The target was the transposase YdaD from Actinomycetes, possibly just one domain of it.

Target sequence: MDLSFFQSQTAQKLRAEGRAEGREEGREEGRAQARREDVLLLLDHRGVEVSEEERERVAGCRDLGTLDVWFARAVTAASAAEVLAGEVG

Starting minibinder: QSAKEIAKAFAETAVKLRRRAEEALRKKGYSEEEAYEKASELTERIMGRAGELQIDLMRREGKPEEAKELEELLEEIEKAAQ

Predicted structure:
């Protein structure tokens, strides 16, 4: 039996697992970017003032769980400070 | 804030978002019908996801009865907006 064939099947399996893992990471970053944009879009359309510091904080956040909380709050909050308040930092 | 207050805020925000998106699309040259359709699709996507996340947040905060009420209210608002 040709050992290179065996090693090739192992390498193919590892590459497929790597591609699937990379695709999932890309989807998560894409969701995070969309969430950053949606938070700011909602606040802008609602006429809620967002300071430069607050805008940078949203733009720099890489945690999807935190962004999801901010996005949900962005629909109802009276201020950007209220959106960003709490235990996310 | 109660589920009813949150649902009202969702309905008001959805109207504002749709109208602002519609205006922007009309300024880009879309017809009134196309602008309304595209703005409505954008609004439904954004508000639908925000509603799901708000419901999930309420459940994680130990408020499952309010989360269920909000879910029902948002479904009613979506049907009325058809």
């Amino acid at each position: 039996m040709d050992l290179s064939f065996f090693q090739s099947q192992t390498a193919q399996k590892l590459r497929a697992e790597g591609r699937a893992e990379g695709r999932e990471e890309g989807r998560e970053e894409g969701r995070a970017q969309a969430r950053r944009e949606d938070v700011l879009l909602l606040l802008d359309h609602r006429g809620v003032e967002v300071s430069e510091e607050e805008r940078e904080r949203v733009a720099g956040c890489r945690d999807l769980g935190t962004l999801d909380v901010w996005f949900a709050r962005a629909v109802t909050a009276a201020s950007a400070a209220e959106v960003l308040a709490g235990e996310v930092g | 804030q109660s589920a009813k207050e949150i649902a009202k805020a969702f309905a008001e925000t959805a109207v504002k978002l749709r109208r602002r998106a519609e205006e922007a699309l009309r300024k880009k040259g879309y017809s009134e019908e196309e602008a309304y359709e595209k703005a409505s699709e954008l609004t439904e996507r954004i508000m639908g996801r925000a509603g799901e996340l708000q419901i999930d947040l309420m459940r994680r905060e130990g408020k499952p009865e309010e989360a269920k009420e909000l879910e029902e209210l948002l479904e009613e608002i979506e049907k009325a907006a058809q």

Nothing was measured in a lab, so every structure and effect below is a computed prediction.

## Mutant 1: position 24

Swapping alanine 24 to lysine seemed to do nothing for predicted binding. Ala24, in the binder's first helix, had no consistent target contact. Lysine reached the target's His45 and formed a salt bridge with its Asp44, but the binder also shifted, perhaps offsetting any gain. Ala24 stayed.

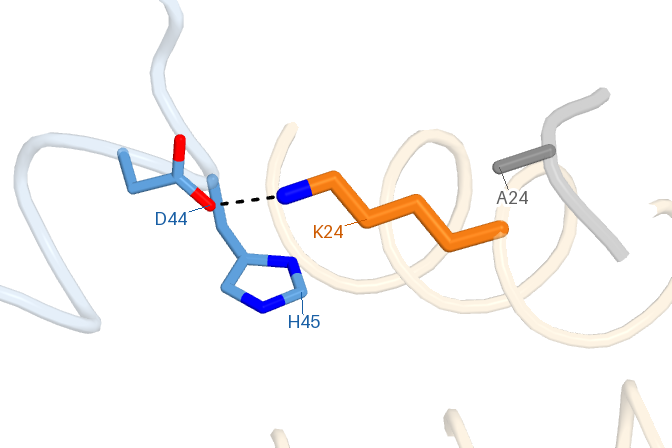
Alanine 24 to lysine near target Asp44 and His45, with the old side chain gray, the new one orange and target residues blue. Throughout, dashed lines are the polar contacts of just the one model drawn; the discussion ignores those that don't recur across predictions.

## Mutant 2: position 53

With leucine 53 swapped to histidine, the modelled complex was likely looser than with the best design so far. Leu53, in the second helix, had rested against the target's Asp68 and Phe71. The mutant could not be placed reliably, and a polar ring may have suited that spot poorly. Leucine was retained.

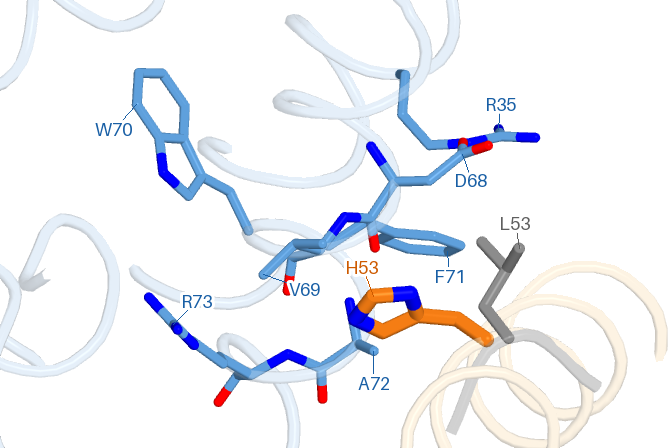
Leucine 53 to histidine, overlaid on the earlier pose, near target Asp68, Phe71 and their neighbors.

## Mutant 3: position 10

The phenylalanine 10 to methionine mutant was predicted to bind about as well as the best design so far. Phe10, in the first helix, had covered the target's Val75 and Thr76, while methionine held only Val75. The binder moved, its Thr13 losing target Val75 and its Ile46 losing target Leu42. The contacts did not explain why this cost so little, and the swap was not kept.

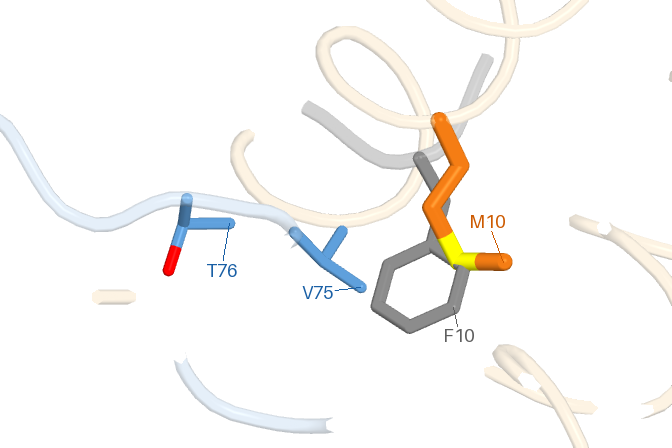
Phenylalanine 10 to methionine beside target Val75 and Thr76.

## Mutant 4: positions 13 and 53

After swapping threonine 13 to aspartate and leucine 53 to tyrosine, predicted binding deteriorated sharply, leaving no trustworthy pose. Thr13, in the first helix, had lain against the target's Arg46 and Val75 and hydrogen-bonded to the Val75 backbone. A charge might have been costly there, or tyrosine too bulky by target Phe71. Both swaps were dropped.

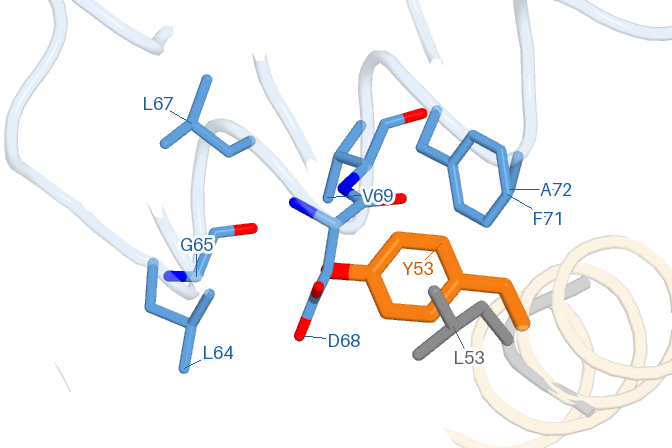
Leucine 53 to tyrosine, overlaid on the earlier pose, near target residues including Asp68, Val69 and Phe71.

## Mutant 5: positions 17 and 53

Carrying leucine 17 to phenylalanine and leucine 53 to tyrosine, the binder was predicted to be weaker than the best design so far. Leu17, in the first helix, had sat against the target's Leu41 and His45. Either new ring could have crowded the interface, though the mutant's placement was too uncertain to tell. Both leucines stayed.

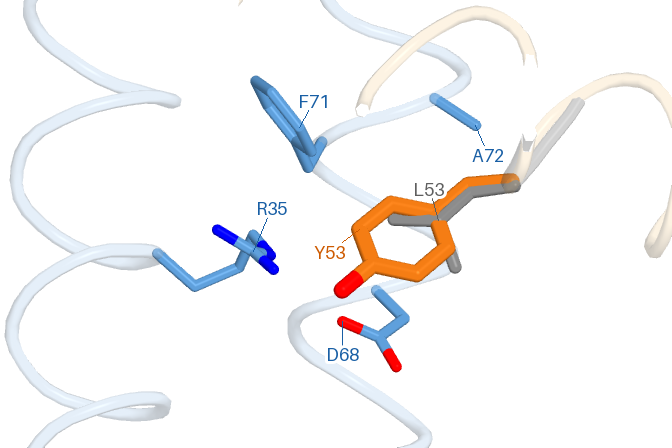
Leucine 53 to tyrosine, overlaid on the earlier pose, among target Arg35, Asp68, Phe71 and Ala72.

## Mutant 6: position 17

Judged against the best design so far, leucine 17 to threonine made no real difference to predicted binding. The shorter, more polar side chain kept the target's His45 but lost its Leu41, suggesting that the latter contact was dispensable. Leu17 remained.

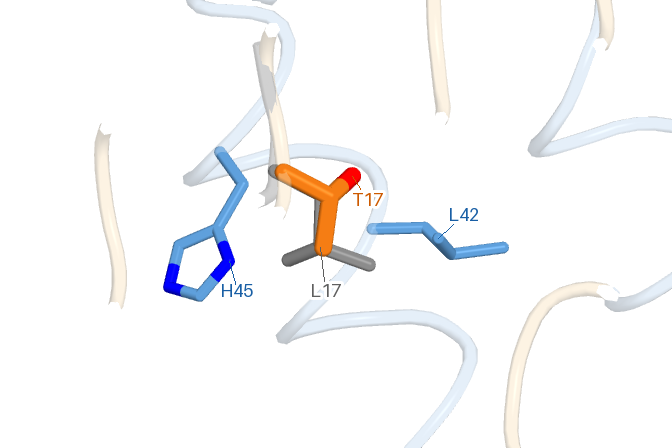
Leucine 17 to threonine near target Leu42 and His45, with the old binder overlaid on the new pose.

## Mutant 7: positions 20 and 53

Swapping arginine 20 to isoleucine and leucine 53 to tyrosine seemed to hurt predicted binding badly, and no dependable pose emerged. Arg20, in the first helix, had leaned on the target's His45 and made a salt bridge with its Asp44, which isoleucine could not form. Tyr53 was a suspect too, since every mutant carrying it fared worse, but it was never tried alone. Neither swap was kept.

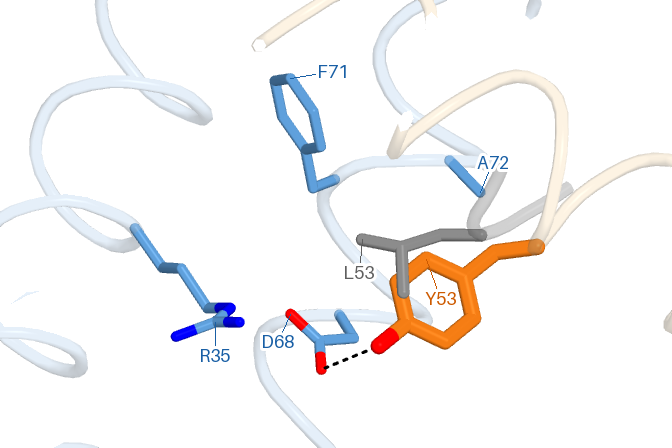
Leucine 53 to tyrosine beside target Arg35, Asp68, Phe71 and Ala72.

## Mutant 8: position 53

With leucine 53 swapped to isoleucine, the modelled complex was likely much tighter than with the best design so far. Isoleucine preserved the contacts with target Asp68 and Phe71 and added target Arg35. It is the same size as leucine but branches nearer the backbone, so the gain probably came from shape. This mutant became the best design so far.

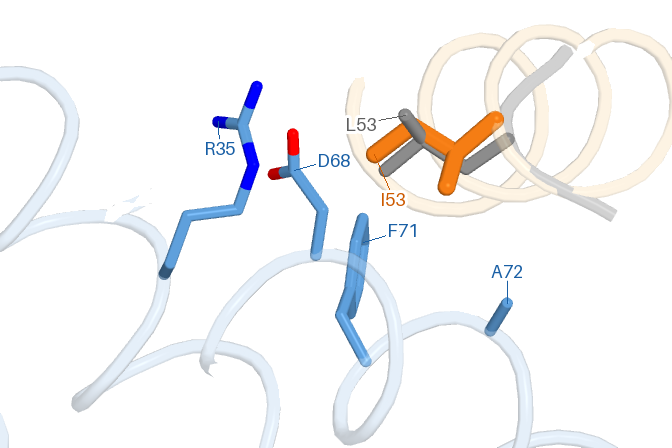
Leucine 53 to isoleucine among target Arg35, Asp68, Phe71 and Ala72.

## Mutant 9: positions 50 and 53

The mutant with alanine 50 to phenylalanine and isoleucine 53 to leucine was a far weaker predicted binder, with no reliable placement. Restoring leucine undid the previous gain, but the starting design had found a pose with Leu53. That pointed to Phe50, probably too large where alanine had fitted against target Phe71. Ala50 and Ile53 stayed.

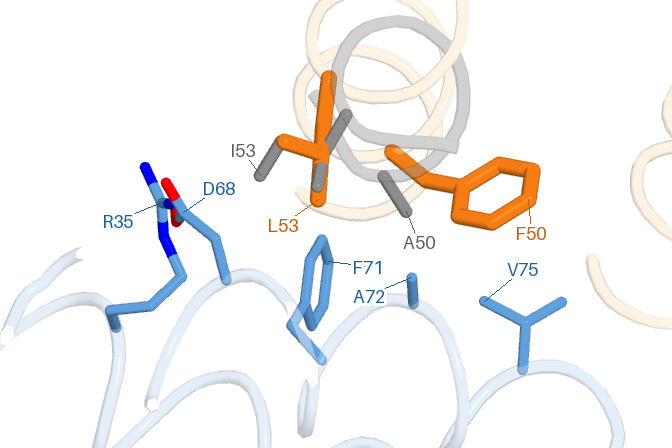
Alanine 50 to phenylalanine and isoleucine 53 to leucine, near target Arg35, Asp68, Phe71, Ala72 and Val75.

## Mutant 10: position 9

Predicted binding improved after swapping alanine 9 to glycine. Ala9, in the first helix, had pressed against the target's Thr76, whereas glycine only grazed Val75 and Thr76. The binder's Met47 also loosened from target Val75. These losses did not explain the gain, especially as glycine usually destabilizes helices. Gly9 was carried forward.

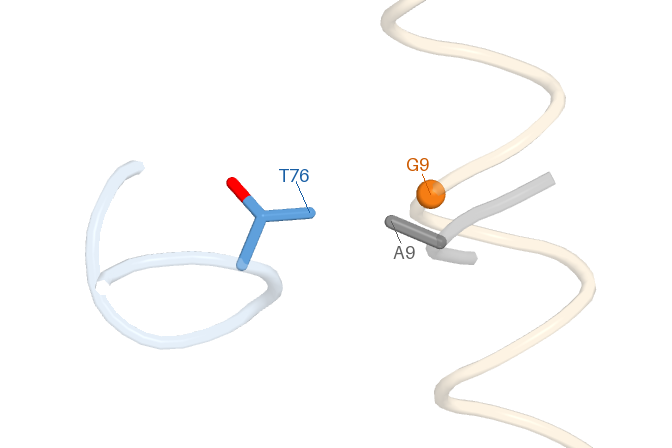
Alanine 9 to glycine next to target Thr76.

## Mutant 11: position 57

Carrying leucine 57 to alanine, the binder was predicted to be weaker than the best design so far. Leu57, in the second helix, had been making a hydrophobic contact with target Val69. Alanine lost it and the binder shifted, so leucine may have anchored this end of the interface. Leu57 was retained.

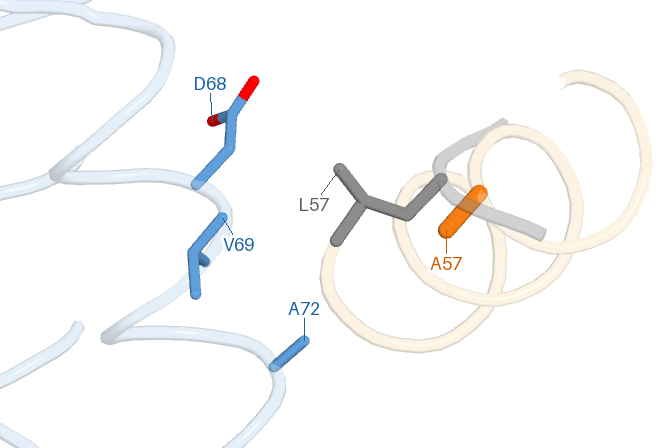
Leucine 57 to alanine near target Asp68, Val69 and Ala72.

## Mutant 12: positions 20 and 47

Judged against the best design so far, arginine 20 to lysine with methionine 47 to leucine conferred better predicted binding. Arg20 had by then been hydrogen-bonding to the backbone of target His45; lysine lost that bond but still lay against the histidine. In the second helix, Leu47 settled onto target Val75, which methionine had only brushed.

Elsewhere, binder Thr13 gained a hydrogen bond to target Arg46. Binder Arg45 lost its salt bridge to target Asp38, and binder Ile46 and Ile53 lost target Leu41 and Arg35, respectively. Neither swap could be credited alone, and both were carried forward.

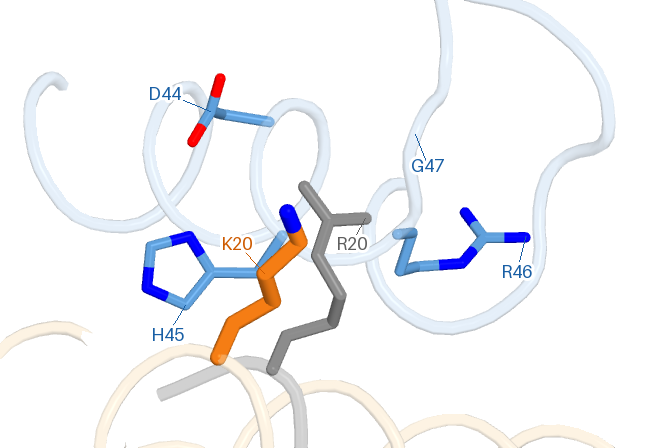
Arginine 20 to lysine near target Asp44, His45, Arg46 and Gly47.

## Mutant 13: position 16

Swapping lysine 16 to alanine seemed to leave predicted binding unchanged. Lys16, in the first helix, had only skimmed the target's His45 and Arg46, and alanine still skimmed His45. The position apparently contributed little, and lysine stayed.

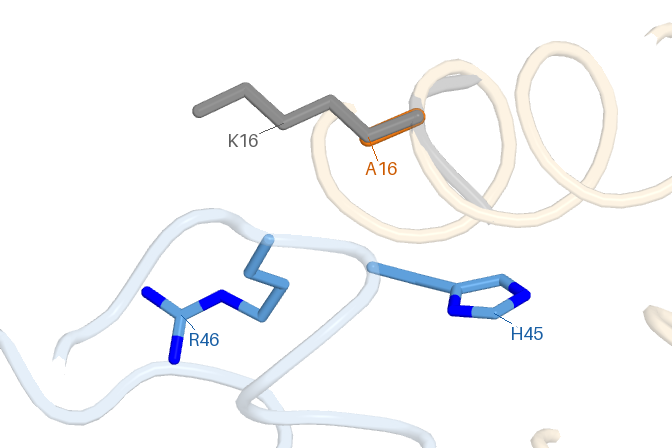
Lysine 16 to alanine beside target His45 and Arg46.

## Mutant 14: positions 6 and 13

With isoleucine 6 swapped to phenylalanine and threonine 13 to isoleucine, the modelled complex was likely looser than with the best design so far. Ile6, early in the first helix, had grazed target Thr76, while phenylalanine reached Val75. Ile13 touched target His45 and Arg46 but, lacking a hydroxyl, gave up threonine's hydrogen bonds to Arg46 and the Val75 backbone.

Binder Phe10 and Leu47 also lost target Val75, and binder Ile46 lost target Leu42. The new ring may have displaced useful contacts, or the missing hydrogen bonds may have mattered more. Both swaps were dropped.

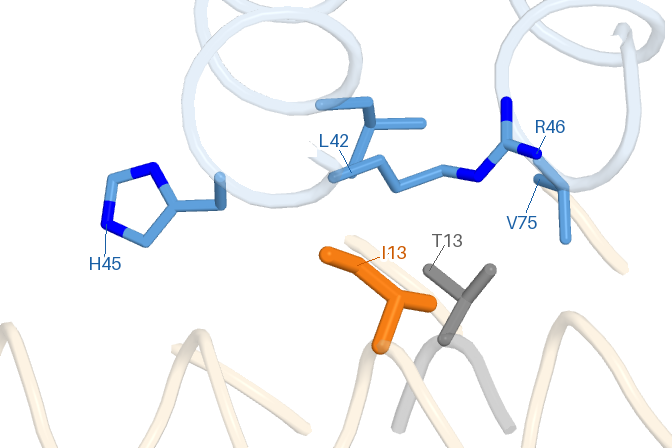
Threonine 13 to isoleucine among target Leu42, His45, Arg46 and Val75.

## Mutant 15: positions 13 and 46

The mutant with threonine 13 to tyrosine and isoleucine 46 to valine was a much weaker predicted binder and could not be positioned with confidence. Tyrosine may have overfilled threonine's niche between target Arg46 and Val75. In the second helix, valine may have fallen short of target Asp38, Leu42 and Phe71, which isoleucine had touched. Neither swap was kept.

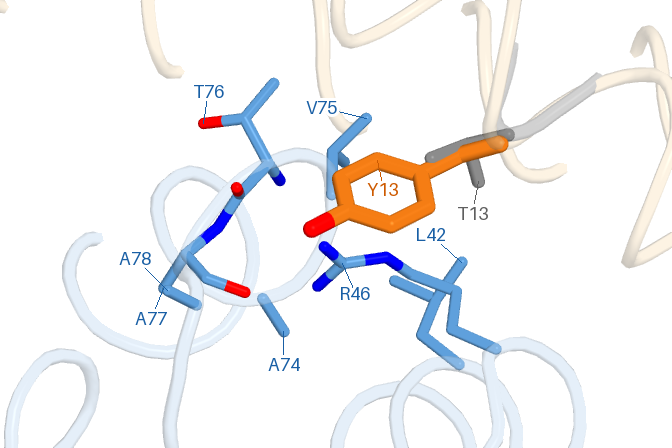
Threonine 13 to tyrosine, overlaid on the earlier pose, near target residues including Leu42, Arg46 and Val75.

## Mutant 16: positions 45 and 57

Predicted binding deteriorated greatly after swapping arginine 45 to proline and leucine 57 to phenylalanine. Binder Arg45 had just reached target Asp38 and Leu57 had rested on target Val69, but neither replacement held any lasting contact. Binder Leu17 did pick up target Leu42. Proline may have distorted the second helix, though losing Val69 could also have contributed. Both swaps were discarded.

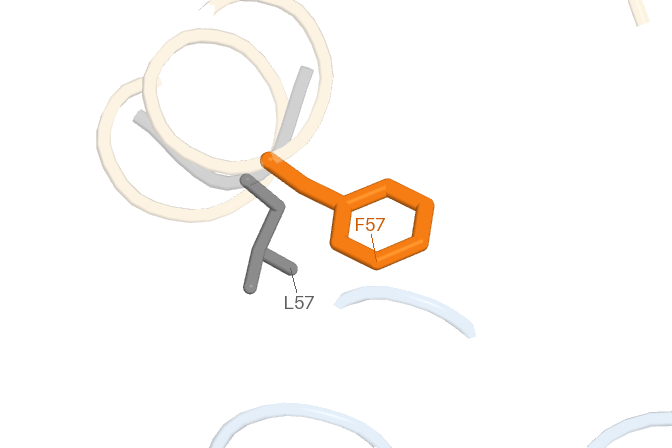
Leucine 57 to phenylalanine, with the old binder overlaid on the new pose and no target residue near enough to draw.

## The final design

Mutant 12 was the overall best, with a confidently modelled interface and far better predicted binding than the start. It carried alanine 9 to glycine, arginine 20 to lysine, methionine 47 to leucine and leucine 53 to isoleucine.

Final sequence: QSAKEIAKGFAETAVKLRRKAEEALRKKGYSEEEAYEKASELTERILGRAGEIQIDLMRREGKPEEAKELEELLEEIEKAAQ

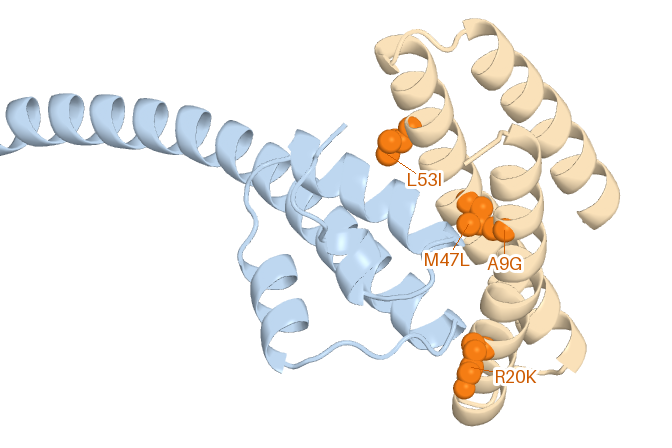
The whole final complex, with the target pale blue, the binder pale orange and side chains that differ from the start as orange spheres.

The predictions favored closely fitted hydrophobic side chains on the binder's second helix: Ile46, a small Ala50 and especially Ile53 around target Phe71, Leu47 against target Val75, and Leu57 against target Val69. On the first helix, they favored glycine at 9 and a small hydroxyl-bearing Thr13, bonded to target Arg46 and the Val75 backbone. Binder Phe10 covered target Val75, while Leu17 and Lys20 met target His45. Positions 10, 16, 17 and 24 each tolerated a swap, and an extra salt bridge to target Asp44 brought no predicted gain.

The predictions argued against histidine at binder position 53, alanine at 57 and probably a bulky residue at 50. Tyrosine at 53, replacements for Thr13 and proline at 45 also looked worth avoiding, although those were only tried alongside other swaps.